# Mutating an antibody Fv against a Methylobacterium DUF1488 protein

The target was a DUF1488 domain-containing protein from Methylobacterium, possibly a single domain of it. Its site combined a patch of β-strands with neighbouring loops.

Target sequence: MPLERYLDGGAHILPADDSLIRFAMTNGQRVIAVEVPVPVLRQQFGGGADLAPLELFARNQAVIEAAASQAYDRTETPNDLLDLGAEDFDTRPASAKL

Starting Fv, heavy and light chains: VH: QVQLVQSGAEVRKPGASTKVSCKASGYTFTDFYIHWVRQAPGQGLEWMGIIDPEDGETTYAQKLQGRVTMTRDTSTSTVYMELSSLRSEDTAVYYCARRLEVLGIILFLLAYWGQGTLVTVSS VL: QSVLTQPSSVSGTPGQRVTISCSGSSSDIEEKLINWYQQLPGTAPKLLIYGNSIRHSGVPDRFSGSKSGTSASLAISGLQSEDEADYYCAARDSSPYGTVFGGGTKLTVL

Backbone model:
Amino acid sequence: MPLERYLDGGAHILPADDSLIRFAMTNGQRVIAVEVPVPVLRQQFGGGADLAPLELFARNQAVIEAAASQAYDRTETPNDLLDLGAEDFDTRPASAKL
Amino acid sequence: QVQLVQSGAEVRKPGASTKVSCKASGYTFTDFYIHWVRQAPGQGLEWMGIIDPEDGETTYAQKLQGRVTMTRDTSTSTVYMELSSLRSEDTAVYYCARRLEVLGIILFLLAYWGQGTLVTVSS
Amino acid sequence: QSVLTQPSSVSGTPGQRVTISCSGSSSDIEEKLINWYQQLPGTAPKLLIYGNSIRHSGVPDRFSGSKSGTSASLAISGLQSEDEADYYCAARDSSPYGTVFGGGTKLTVL
């Protein structure tokens, strides 16, 4: 089952760790929490220290969700929590490997 | 365990006011909006409004603007809904409700409901 | 103002599969997440299904939800007498805070 956007999926900065964003996606049967470090987003999309983390997320939401869906297809998601790292953002132009 | 416990049934005359309480327990009171929903006898569910317990900010259904006031008391973890200028069509069961949280994410749907408070408006 | 349309009543016999529909415009159904509530007589509504198809914790797997185009459905398989209740679909309305409910469907178990 592909991982898709959960509309209004509640993207937020974790209270205990302000370097992490957590948001919801779904496979149609369960909610999967997706977690991504802010430094990873800044590395992939820029924005500098002055751009608020949730704004950086919102501007790149479709690309982040695509990366999450691909990561979900490749890996186990224990406890319904999917952790994204820098390696999940290989977004090179359409390649035979995809 | 999340619980919402409401005040008891009330009988009011037309033109009066009613104030229903909803006491929250089992979670951090200020982290979640409280919605109010009412149901007239034999009718469907009608959304009335929402309060943010952290700052007391409210949004009301347009049909009820000017007659409804929602407040909270953070020291008692209690939300209040007051409806003024009562009419017979305000006879209903009034519910408070809270959203679902999954893995720290608050979803837009109502998972926890108070037991309901019947308010009867009759002459 | 959003409008979610449900049949006023549906009936079935024990063991049957029944469906309850929820229909509307593209902006009311297709572009929204549809949630389902059960209301047993004299009780508060209980969340059954959210996000079109996700069962809430503790809901038996004989309850299922789906959405196709401008119509959402709640299906109940293996119908039991205790399933006799009112059922409501719901969605976020156009405002950032409001909820719209369908008119409700009374399920009678014969």

Residues were numbered sequentially along each chain, not by an antibody scheme. All structures and binding changes were computed, and none was measured in the lab.

In the starting model, heavy CDR3 lay against target strand residues R22, F23, A24, V31 and A33. The light chain met target loop residues Y6 to D8 and G28 to R30. Each mutant was built from and compared with the parent sequence, the best design up to that point.

## Around target Y6 and L7

The first mutation was G to D at light position 51. Against the target, it made for a far worse predicted binder. This CDR2 glycine had only grazed target Y6, and the mutant could not be placed reliably. Aspartate may have brought bulk and charge into a space suited to neither.

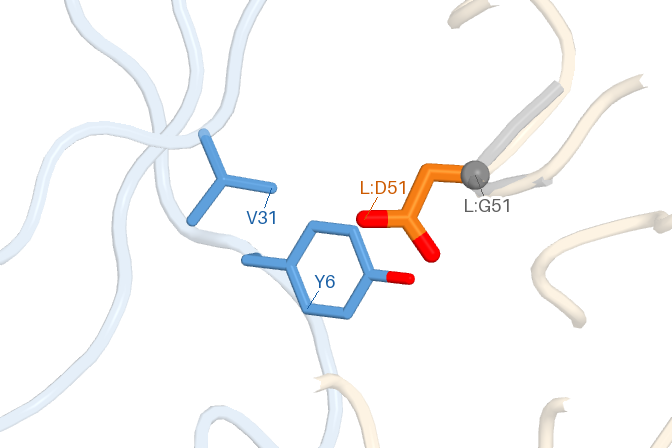
Light G to D at position 51 is overlaid on the parent pose near target Y6 and V31, with the old side chain gray, the new one orange and the target blue. Only one of the repeated predictions is pictured each time, with dashes for its possible hydrogen bonds; a bond that most other predictions lack is treated as absent in the text.

The next mutant paired L to S at heavy position 107 with E to D at light position 31. With both in place, the Fv was predicted to underperform the parent sequence by far. Heavy L107 had rested against target Y6, while light E31 only brushed target L7. No dependable pose emerged. Losing a nonpolar partner for the tyrosine ring was a plausible cause, but neither mutation was tested alone.

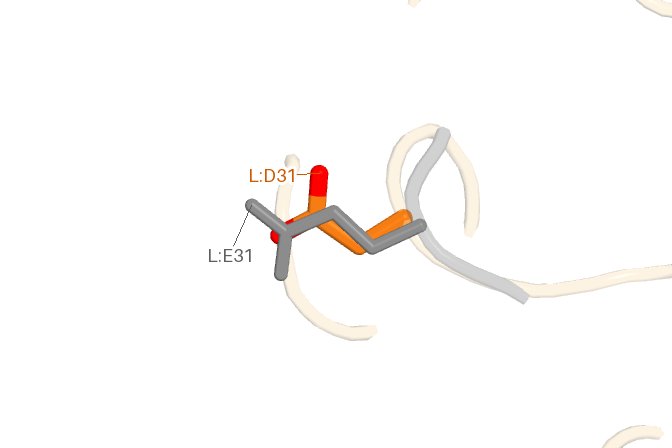
Light E to D at position 31 is overlaid on the parent pose, with no target residue near enough to draw.

## Heavy CDR3 and the light CDR2 region

Another mutant combined L to I at heavy position 103 with S to Q at light position 53. Put simply, the pair made the modelled Fv stick far less tightly. Heavy L103 had contacted target A33 and D80, with its backbone hydrogen-bonded to target R22. Light S53 had bonded to the backbone of target G28. The mutant's pose was uncertain, and either isoleucine's branching near the backbone or glutamine's longer reach could have spoiled the fit.

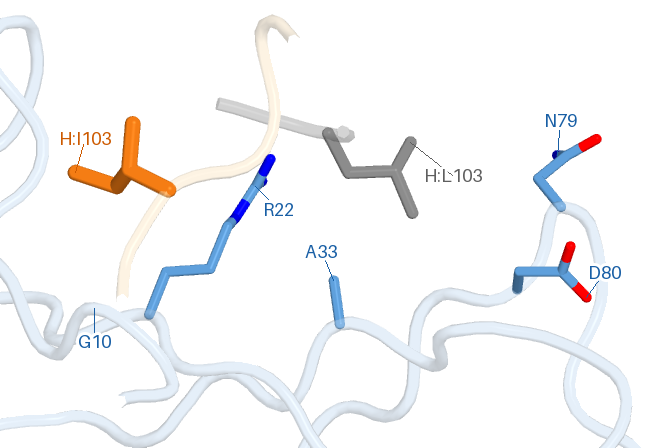
Heavy L to I at position 103 is overlaid on the parent pose among target G10, R22, A33, N79 and D80.

Changing I to T at heavy position 105 was expected to weaken binding greatly. The isoleucine had nestled among target H12, R22, F23, A24 and A33, and the mutant had no trustworthy placement. Threonine, smaller and polar, probably filled this pocket poorly.

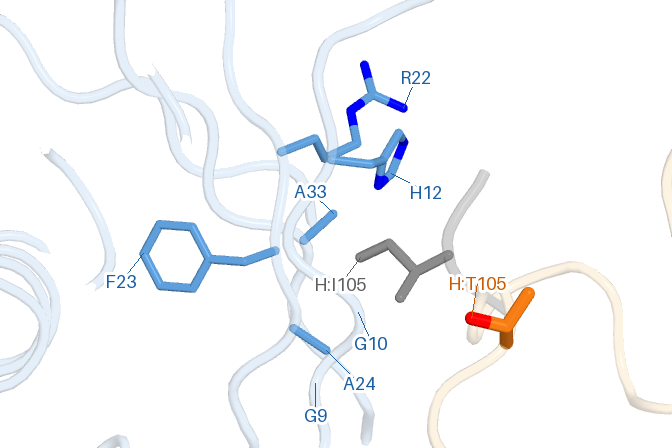
Heavy I to T at position 105 is overlaid on the parent pose among target G9, G10, H12, R22, F23, A24 and A33.

Changing L to P at heavy position 107 made for a much worse predicted binder. As with the earlier serine mutant, the pose was unresolved. Both mutations removed the leucine that covered target Y6, suggesting that this contact mattered, although proline could also have distorted the loop.

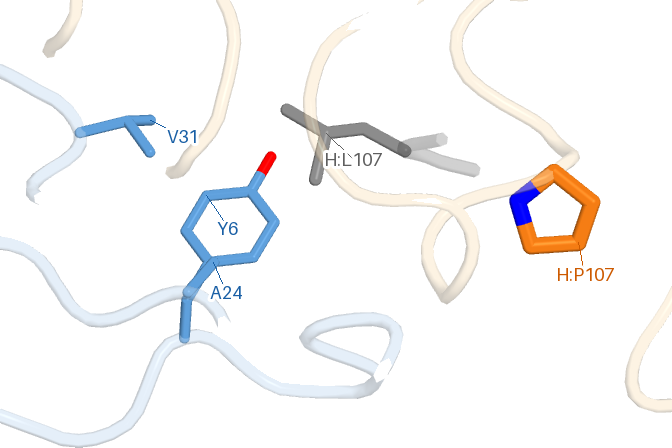
Heavy L to P at position 107 is overlaid on the parent pose near target Y6, A24 and V31.

With L to I at heavy position 103 and Y to W at light position 50, the computed Fv fell far short of the parent sequence. Light Y50, a framework residue, had lain against target Y6 and V31, where tryptophan might have been too large. The mutant found no convincing pose. Both mutants carrying heavy I103 had now fared badly, but each had a second mutation, so blame could not be assigned.

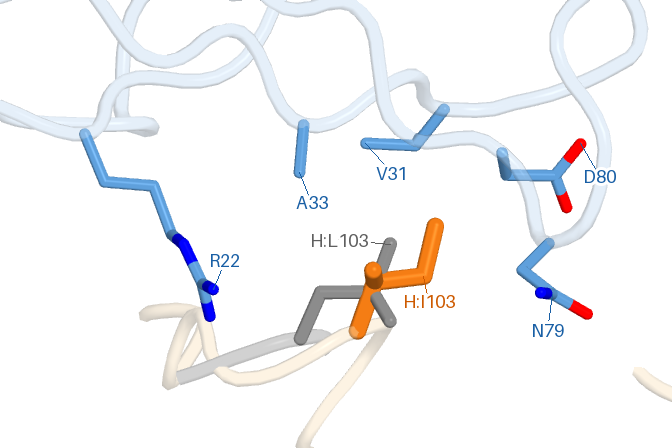
Heavy L to I at position 103 is shown with target R22, V31, A33, N79 and D80.

Changing G to Y at light position 51 made the Fv stick much less tightly in the prediction. No reliable arrangement replaced glycine's glancing contact with target Y6. Since aspartate and tyrosine had fared alike, the position probably needed glycine's small size or backbone freedom.

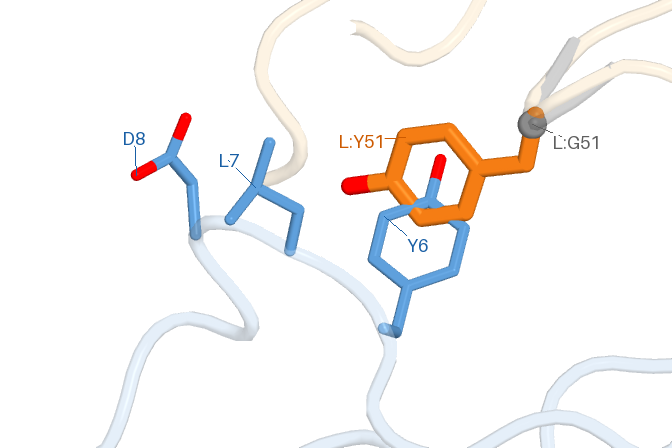
Light G to Y at position 51 is overlaid on the parent pose near target Y6, L7 and D8.

Combining I to L at heavy position 105 with S to L at light position 53 was expected to weaken binding sharply. Leucine kept the nonpolar character of heavy 105 but changed its shape within the pocket. At light 53, it removed the hydroxyl available to bond with target G28. The complex could not be modelled with confidence, and either change might have been responsible.

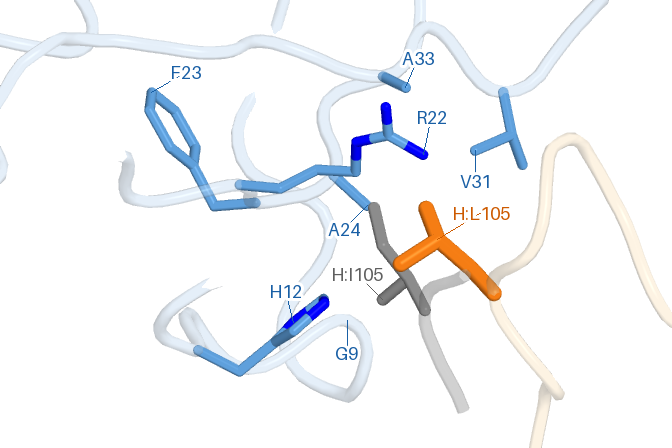
Heavy I to L at position 105 is shown with target G9, H12, R22, F23, A24, V31 and A33.

## Light CDR1

The next mutant carried L to P at heavy position 100 and L to H at light position 33. Together they made for a far worse predicted binder. Light L33 had leaned on target Y6 and L7, whereas heavy L100 had no consistent target contact. The new pose was unreliable. Proline could have bent heavy CDR3, or the histidine ring could have fitted poorly.

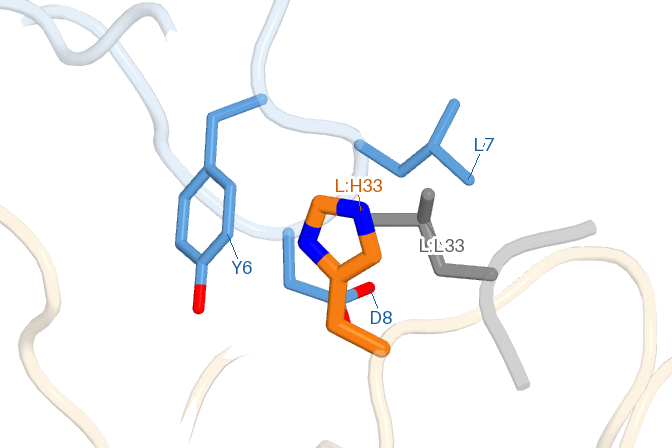
Light L to H at position 33 is shown with target Y6, L7 and D8.

With L to V at light position 33, the Fv was predicted to outbind the parent sequence. Valine touched target Y6 and L7 just as leucine had, so the contacts did not explain the gain. A shorter side chain may have sat more comfortably against this loop. This mutant became the parent sequence.

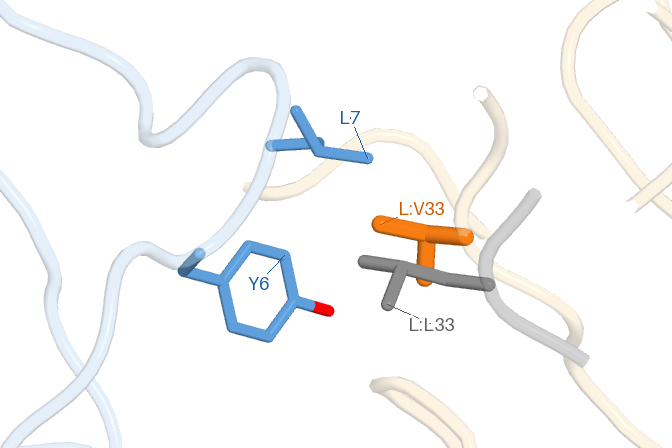
Light L to V at position 33 is shown with target Y6 and L7.

Changing N to Y at light position 35 made the modelled Fv stick far less tightly. The asparagine had made no lasting target contact and the mutant's placement was uncertain, leaving no direct explanation. The large ring might have crowded the antibody's own loops.

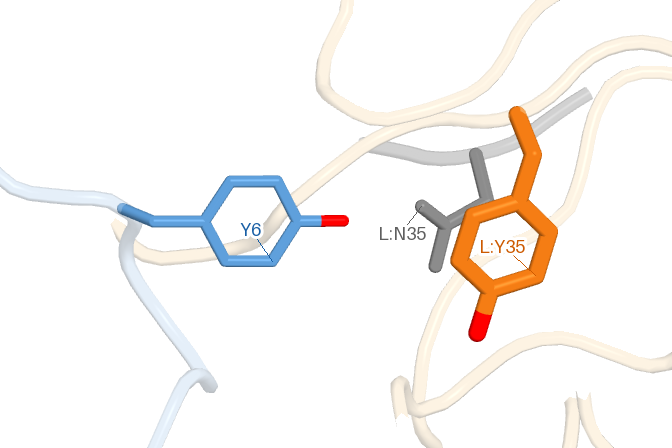
Light N to Y at position 35 is shown with target Y6.

## The CDR3 loops

Changing V to P at heavy position 102 was expected to weaken binding severely. The valine had made a nonpolar contact with target V31, and the mutant yielded no credible pose. Proline restricts the backbone, which may have misaligned the adjoining residues that hydrogen-bonded to the target.

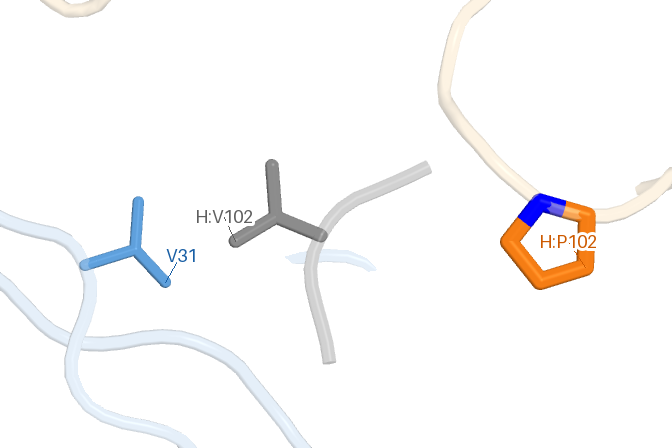
Heavy V to P at position 102 is overlaid on the parent pose beside target V31.

Changing L to R at heavy position 103 made for a far worse predicted binder. Arginine kept the backbone bond to target R22 and the contact with target A33. It also touched target N79 and bonded to its backbone, but lost the contact with target D80. The added hydrogen bond apparently did not make up for replacing a snug leucine with a long, charged side chain.

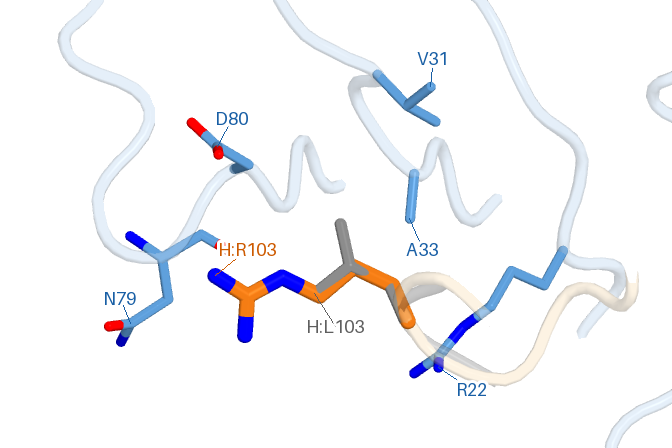
Heavy L to R at position 103 is shown with target R22, V31, A33, N79 and D80.

With R to S at light position 92, the computed Fv outperformed the parent sequence. Arginine had lain against target D8 and formed a salt bridge with it, while serine merely skimmed target L7. Elsewhere, heavy F108 reached target L7 and light S94 reached target D8, though light V33 lost target Y6. An exposed salt bridge can be worth little, and removing the bulky arginine may have let its neighbours settle closer. The mutation was carried forward.

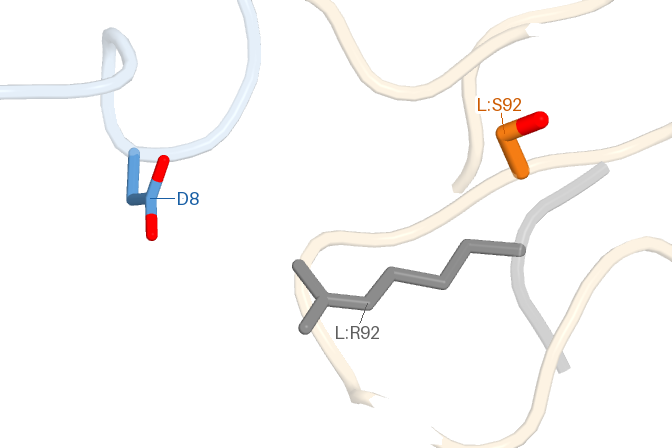
Light R to S at position 92 is shown with target D8.

## The CDR1 loops and heavy position 103

Another mutant joined I to M at heavy position 34 with V to N at light position 33. The pair made the Fv stick far more tightly in the prediction. Heavy 34 had no stable target contact before or after. Light N33 exchanged valine's nonpolar contact with target L7 for a hydrogen bond to that residue's backbone, and regained target Y6. Heavy L103 also reached target V31, and heavy F108 moved from target L7 to D8.

A compact amide plausibly suited the exposed backbone of this loop, but an indirect contribution from methionine could not be excluded. Both mutations entered the parent sequence.

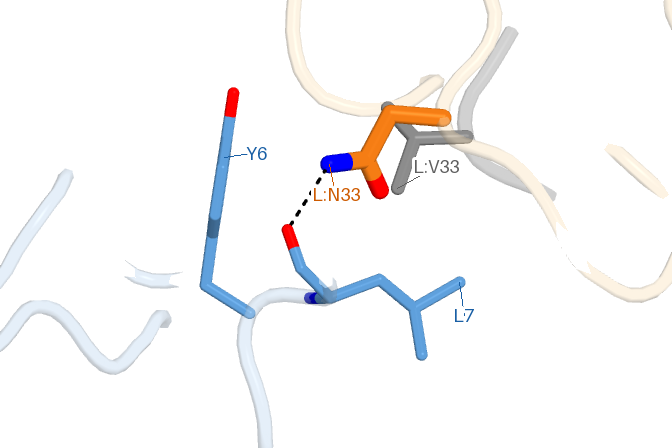
Light V to N at position 33 is shown with target Y6 and L7.

Changing N to Y at light position 33 was expected to weaken binding greatly. Tyrosine still touched target Y6 and bonded to the backbone of target L7. It even added packing against L7 and a bond to the backbone of target R5. However, heavy L103 lost target V31, suggesting that the ring gained local contacts at a cost to the wider fit.

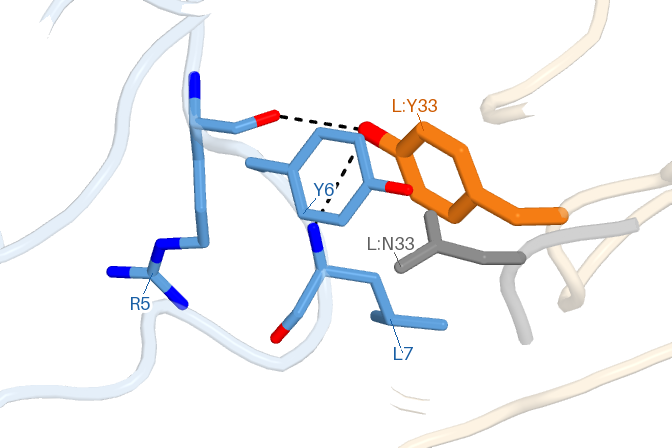
Light N to Y at position 33 is shown with target R5, Y6 and L7.

Changing L to F at heavy position 103 made for a worse predicted binder. Phenylalanine retained the backbone bond to target R22 and the contacts with target A33 and D80, but not V31. Its smaller setback compared with arginine suggested that nonpolar character helped, while leucine's shape fitted best. The parent sequence was kept.

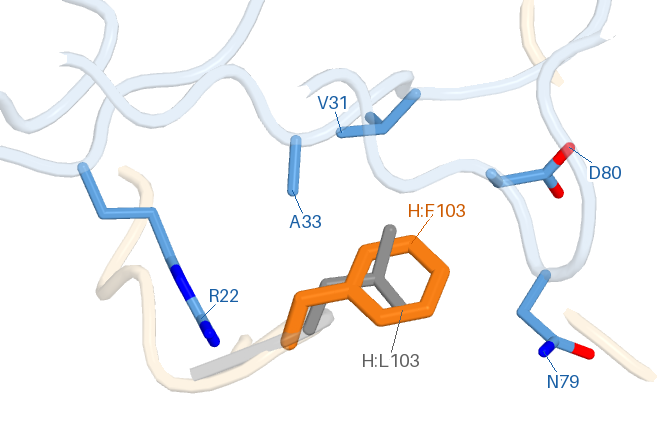
Heavy L to F at position 103 is shown with target R22, V31, A33, N79 and D80.

## What the target wanted

The best design differed from the start by I to M at heavy position 34, L to N at light position 33 and R to S at light position 92. It was predicted to bind far better than the starting Fv, with a confidently modelled interface.

Final Fv: VH: QVQLVQSGAEVRKPGASTKVSCKASGYTFTDFYMHWVRQAPGQGLEWMGIIDPEDGETTYAQKLQGRVTMTRDTSTSTVYMELSSLRSEDTAVYYCARRLEVLGIILFLLAYWGQGTLVTVSS VL: QSVLTQPSSVSGTPGQRVTISCSGSSSDIEEKNINWYQQLPGTAPKLLIYGNSIRHSGVPDRFSGSKSGTSASLAISGLQSEDEADYYCAASDSSPYGTVFGGGTKLTVL

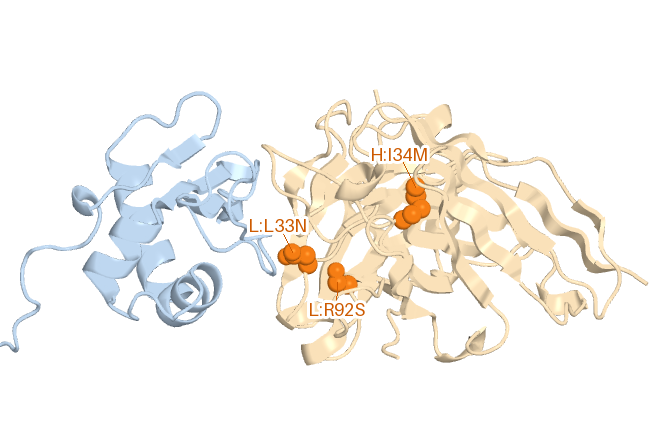
The final complex is shown with the target pale blue, the Fv pale orange and the side chains that differ from the start as orange spheres.

The predictions favored an aliphatic heavy CDR3, with V102 against target V31, L103 against target V31, A33 and D80, I105 in the pocket around target F23 and A24, and L107 on target Y6. The backbones of heavy L103 and G104 bonded to target R22 and H12, and heavy F108 met target D8.

On the light chain, they favored a compact residue at 33, ideally asparagine bonding to the backbone of target L7, although that was tested only alongside heavy M34. Glycine suited light 51, and serine was preferred to arginine at light 92. Light Y50 and I54 remained against target Y6, and light S53 kept its bond to target G28.

The predictions disfavored proline in heavy CDR3, charged or polar replacements for its aliphatic contacts, and large rings at light 33, 35 and 51. Extra hydrogen bonds or a salt bridge appeared to matter less than side chains that let the whole interface fit.